A lone phenylalanine, the only aromatic residue of the site, sat among the leucines and arginines of a helical surface bordered by a β-strand. That surface belonged to the target, a KEOPS complex Pcc1-like subunit from a Candidatus Bathyarchaeota archaeon.

The target sequence was MQRPLEVECSVKLEVKPGLLEPILKALKPETVSLPSRRVTVTIDRVGNKLVLTFKARDLTALRAALNSYLRWFSAVQKTLELV

The starting design, an 85-residue minibinder, was SEIFKITINISGGPTLTIVLERPDDDDDDYYFDVFIRIDGDDSDEERVTLAGEKDSVSESYEAFRDFLSSSALFRLLIEIAEEEE

This is the structural model for those sequences.
Amino acid sequence: MQRPLEVECSVKLEVKPGLLEPILKALKPETVSLPSRRVTVTIDRVGNKLVLTFKARDLTALRAALNSYLRWFSAVQKTLELV
Amino acid sequence: SEIFKITINISGGPTLTIVLERPDDDDDDYYFDVFIRIDGDDSDEERVTLAGEKDSVSESYEAFRDFLSSSALFRLLIEIAEEEE
């Protein structure tokens, strides 16, 4: 019998100096929303990189979380780059 | 240089690394390639170019995001997880 699959994903994103804090503030409300029982997302900072850690019960939940956060990140980055 | 690096670790299984990088050589054009590397043997890295010759970081990011949302990546990850049985 296959045990429940658990998946951990680490995403390291390089950002321009000076954009790190605004991006953190923009993404933080997403992570403090009501937690999903399928995935846990944390956002940390290491130097000039954002590190997002996803812990999911299965690959479907992981894919959904990755897609959602990368779409969100793309929107924020485009907005900040145009300024 | 690396713009994005995504590492997917399946508990008790291999690690899948997906990298979005900018070519080291700066010509007049901006080129952003997206690679899949399956970590394992250093001499046997597999590369699949997903997108190339993008005009901006934003376009490269969109191509990378579209790949992540495709069923091909999801199917690959399921196959890797099942091989750990």

All structures and binding outcomes described here came from computational prediction, not from experiment. Mutations were always in the binder, and each trial was compared with the parent sequence, the best design up to that point.

Trial 1 introduced E2D/I3V into the first strand of the starting design, which had no reliable placement on the target. Predicted binding was essentially unchanged. V3 formed a backbone hydrogen bond with target E14 and D2 grazed the same residue, apparently too little to matter.

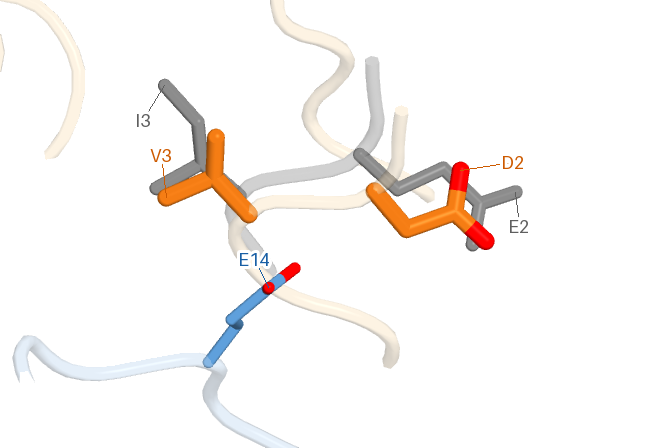
E2D and I3V beside target E14, with old side chains in gray, new ones in orange and target residues in blue. Throughout, dashed lines are the polar contacts of just the one model drawn; the text follows the consensus of the predictions, so the two can differ.

Trial 2 paired a first-strand change with one in the second helix, T7E/A81V, where neither old residue had a dependable contact. The model again showed no real difference in binding, and the binder still lacked a settled position.

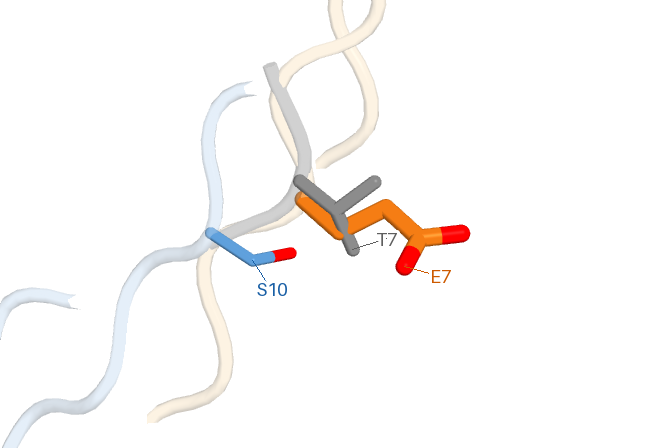
T7E with target S10.

Trial 3, R65L/L73F, altered one residue in each helix of this unplaced binder. The pair was predicted to improve binding and became the parent sequence. L65 lay against target L70 and R71, with its backbone hydrogen-bonded to R71, while the binder's F73 rested on target L66. Removing a positive charge near an arginine and enlarging a hydrophobic side chain could both have helped.

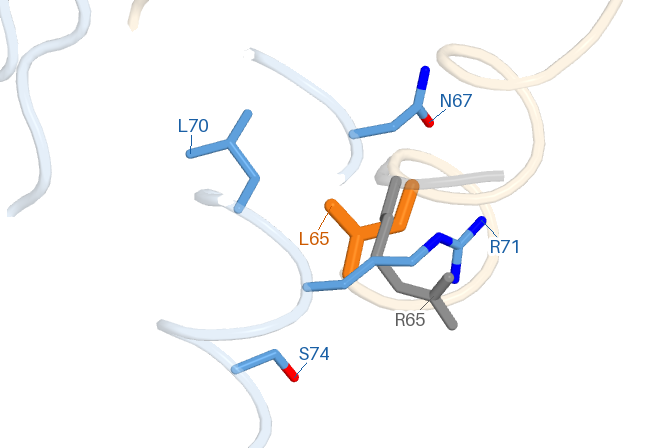
R65L with target N67, L70, R71 and S74.

Trial 4 made N9D/S70P. N9 had paired through its backbone with target E8, and the backbone of S70, in a loop, had hydrogen-bonded to target R63. These mutations were predicted to impair binding, and the binder lost its defined placement. Aspartate may have been repelled by target E8, or proline may have distorted the loop.

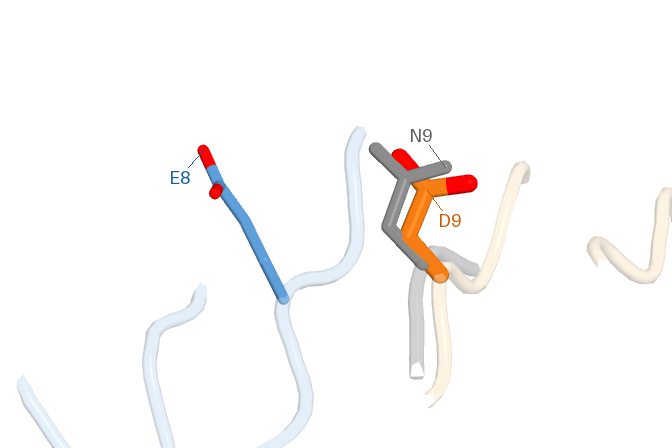
N9D with target E8.

Trial 5 put acids at two helical positions, L65E/F73D, replacing the residues that covered target L70, R71 and L66. Modelled binding was impaired. E65 still touched target R71, but D73 had no lasting partner, and hydrogen bonds to target R63 and N67 disappeared. Despite new hydrophobic contacts elsewhere, carboxylates were probably poor covers for leucines, even with arginines nearby.

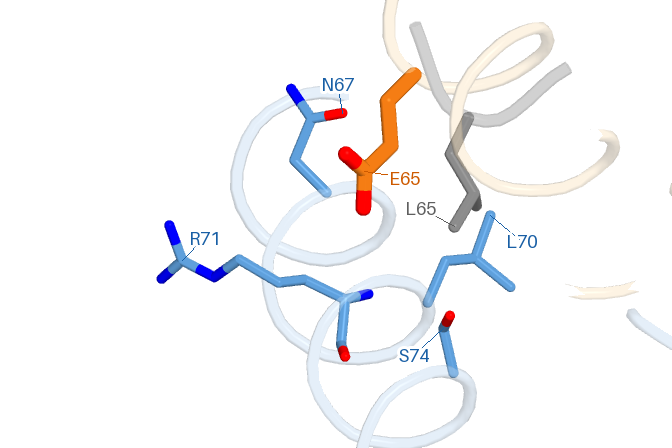
L65E with target N67, L70, R71 and S74.

In trial 6, F4P/I78L, the outgoing F4 had nestled against target V11, L13 and L70, while I78 in the second helix had only brushed target R3 and L59. The prediction was for impaired binding, with no trustworthy arrangement of the complex. Proline was the likelier cause, since it removed both an aromatic ring and a backbone NH from the strand.

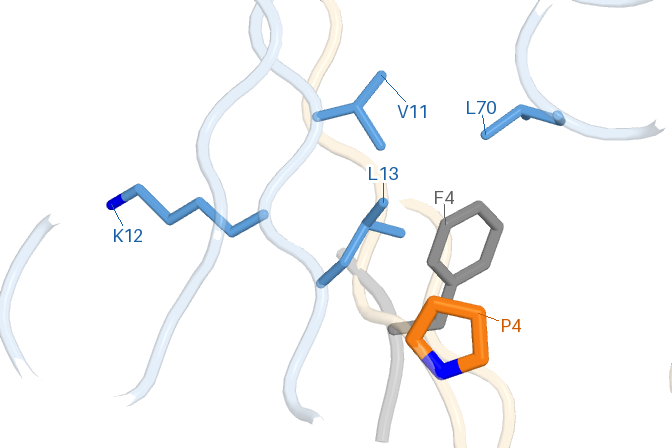
F4P with target V11, K12, L13 and L70.

Trial 7 tested T7A/S11N. T7 had paired with the backbone of target S10, and S11, in the following loop, had paired with and leaned on target E6. This combination was predicted to improve binding and was carried forward. Both backbone pairings survived, and N11 added a hydrogen bond to the backbone of target E6 and a contact with target L5. The amide may have secured the end of the strand, though A7 could have contributed too.

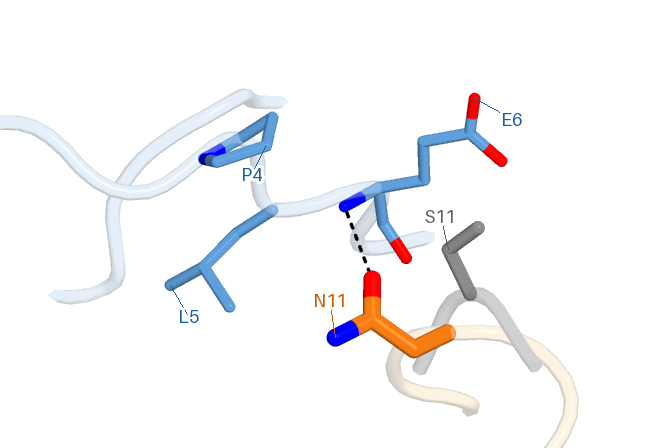
S11N with target P4, L5 and E6.

Trial 8 brought in F74M/E85Q. F74, in the second helix, had covered target L59, T60 and R63, and the terminal E85 had skimmed target R3. Computed binding improved, and both mutations were kept. M74 held the same partners, Q85 lightly touched target R3 and L5, and binder R22 gained a salt bridge with target E14. Flexible methionine perhaps fitted better, but the contacts offered no clear explanation.

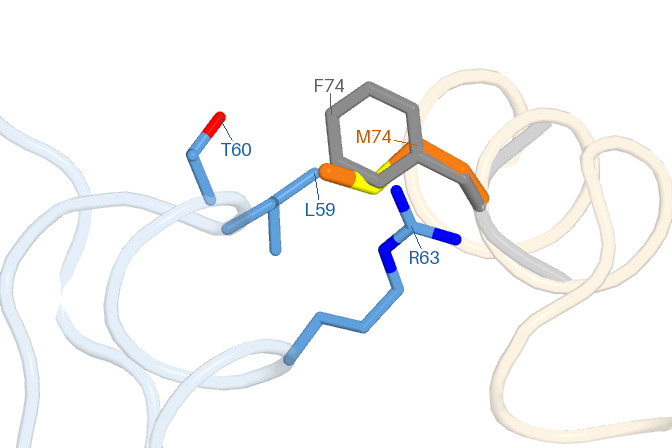
F74M with target L59, T60 and R63.

Trial 9 was the single mutation N9R, at a residue paired with the backbone of target E8. It left predicted binding about where it had been, and N9 stayed. Arginine preserved the pairing without forming a salt bridge, suggesting that this position worked mainly through its backbone.

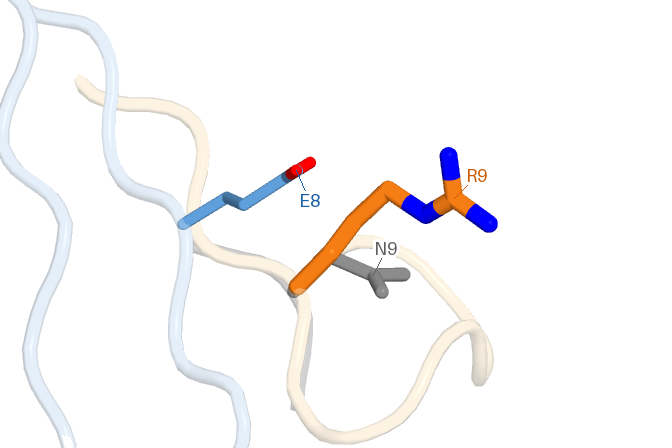
N9R with target E8.

Trial 10, L68F, enlarged a first-helix residue whose backbone had hydrogen-bonded to target N67. The mutation was predicted to impair binding. F68 reached target L70, but its backbone bond switched to target R63, and the binder lost both the R22 salt bridge and the hydrogen bond from S69 to target N67. The ring probably nudged the helix out of its preferred seat.

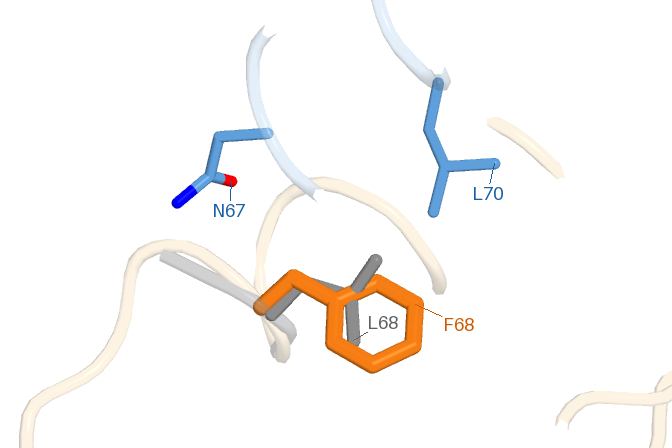
L68F with target N67 and L70.

Trial 11 revisited I3V on its own, with I3 now paired to the backbone of target E14. This time it was predicted to improve binding, and it entered the parent sequence. The binder shifted, with K5 pairing to target E14 instead of K12, a two-residue slip in strand register. V3 made only glancing contacts, while F4 left target L13 for target F73. The gain likely came from the new register, although why one methyl group should trigger it was unclear.

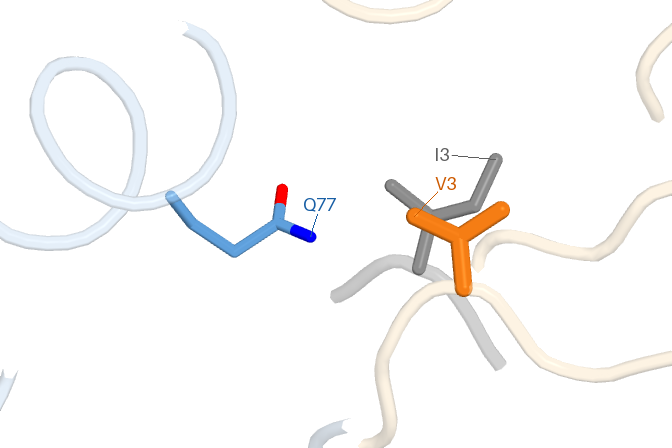
I3V with target Q77, the old binder overlaid on the new pose.

Trial 12 combined I8F/L68V. I8 had rested on target V11, and L68 had touched target L70 while hydrogen-bonding through its backbone to N67. Binding was impaired in the prediction. F8 reached target C9, L62 and L66, V68 moved onto L66, and the strand slipped back to its earlier register. That reversal may have cost more than the new packing repaid.

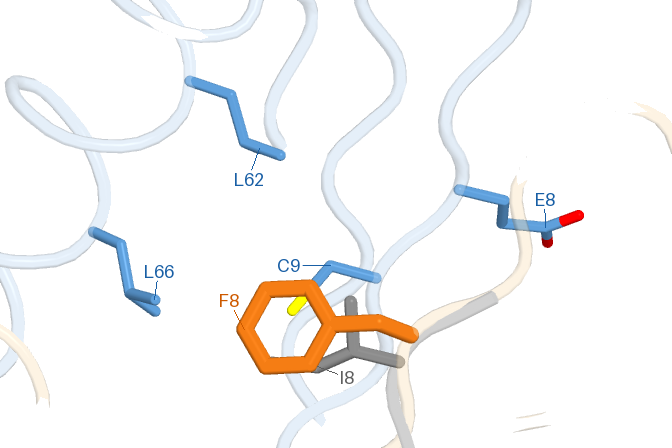
I8F with target E8, C9, L62 and L66, the old binder overlaid on the new pose.

Trial 13 changed two strand neighbours, K5R/I6F. K5 had paired with target E14, and I6 had sat among target L13, L70 and F73. Together they were predicted to impair binding severely. R5 merely grazed target K12, F6 lay on target V11 and L66, and A7 lost its pairing with target K12. The ring was plausibly too bulky for the isoleucine's niche, though R5 may have shared the blame.

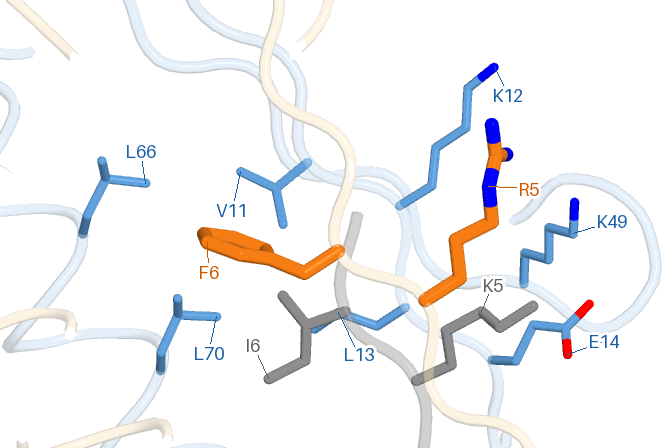
K5R and I6F with target V11, K12, L13, E14, K49, L66 and L70.

Trial 14 made E2K/Y61M. E2 had been close to the like-charged target E14, and Y61, in the first helix, had lain against target Q77 and K78. Predicted binding improved, making this the new parent sequence. K2 just reached target K16, and M61 settled on target S74. Relief of charge repulsion and a slimmer helical side chain were both plausible reasons.

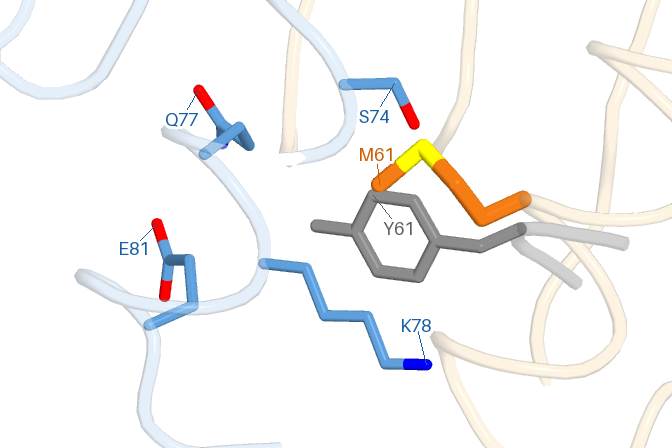
Y61M with target S74, Q77, K78 and E81.

Trial 15, F4E/L65V, replaced the ring lying on target F73 and Q77 and the leucine lying on target R71. The model predicted a large impairment of binding. V65 still contacted target R71 and also reached L70, but E4 lay against target E14, and binder I6 lost hold of target F73. Trading aromatic packing for an acid beside another acid probably did most of the damage.

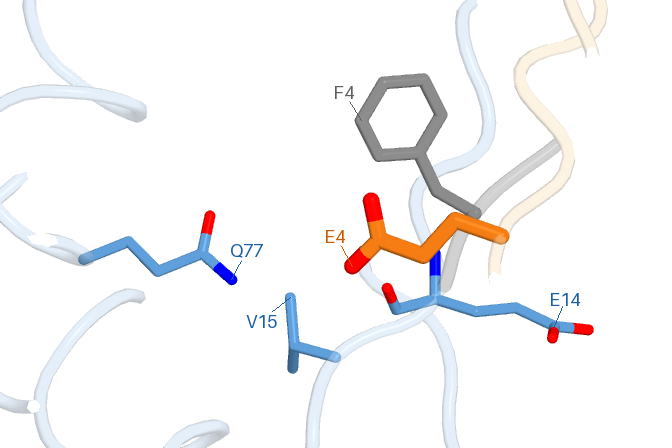
F4E with target E14, V15 and Q77, the old binder overlaid on the new pose.

Trial 16 introduced I6E/N9D, where I6 had contacted target L13, L70 and F73 and N9 had paired with target S10. These mutations were predicted to impair binding sharply, leaving no credible docked structure. Burying glutamate among hydrophobic residues was the obvious suspect, although N9D had also featured in the earlier loss of placement.

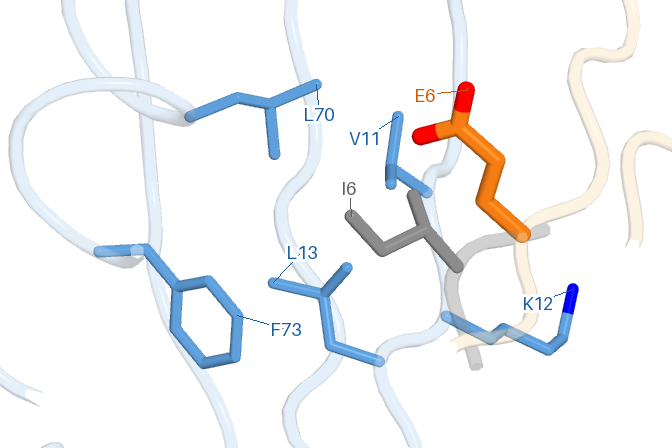
I6E with target V11, K12, L13, L70 and F73.

Trial 17 tried L50I/A72R, in the fourth strand and second helix, where neither residue had consistently touched the target. Modelled binding hardly moved, and the parent sequence stood. Both new residues likewise stayed off the interface, which probably explained the indifference.

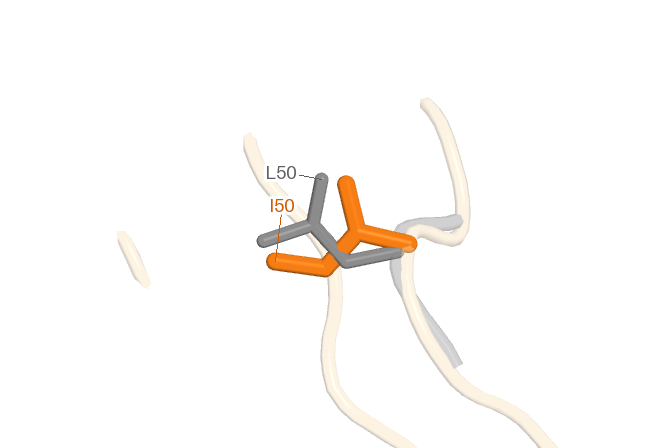
L50I, with no target residue close enough to be drawn.

The best design came from trial 14. It carried E2K/I3V/T7A/S11N/Y61M/R65L/L73F/F74M/E85Q, had a confidently modelled interface and was predicted to bind far better than the start.

Its sequence was SKVFKIAININGGPTLTIVLERPDDDDDDYYFDVFIRIDGDDSDEERVTLAGEKDSVSESMEAFLDFLSSSAFMRLLIEIAEEEQ

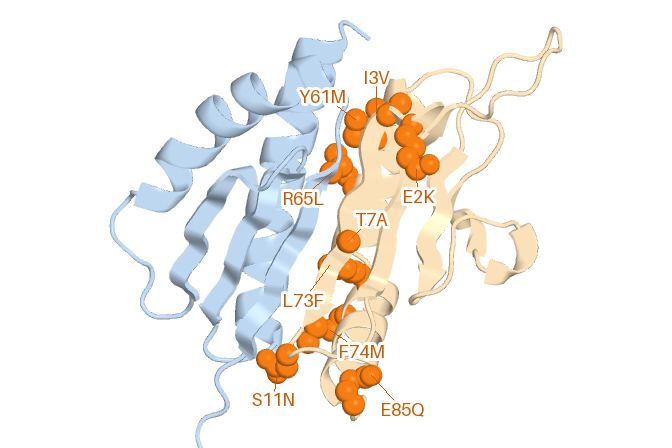
The final complex, with the target in pale blue, the binder in pale orange and side chains that differ from the start as orange spheres.

The predictions favored a binder that extended the target's sheet while covering the adjacent helical surface. Binder K5, A7, N9 and N11 paired with the backbones of target E14, K12, S10 and E8, in the register that arrived with V3. Hydrophobic side chains alternated with them: an aromatic F4 on target F73, a branched I6 among target L13, L70 and F73, I8 on target V11, and I10 on target C9 and L62.

On the binder's helices, the favored residues were also hydrophobic. M61, L65 and L68 covered target S74, R71 and L70, while F73, M74, L77, I78 and A81 covered the patch formed by target L59, R63 and L66. Backbone hydrogen bonds from binder L65, L68, S69 and S70 engaged target R71, N67 and R63.

The clearest single thing to avoid was phenylalanine at binder position 68. From paired mutations, and so less certainly, the predictions also disfavored acids at binder positions 4, 6, 9, 65 and 73, prolines at 4 and 70, and aromatic bulk at 6 and 8.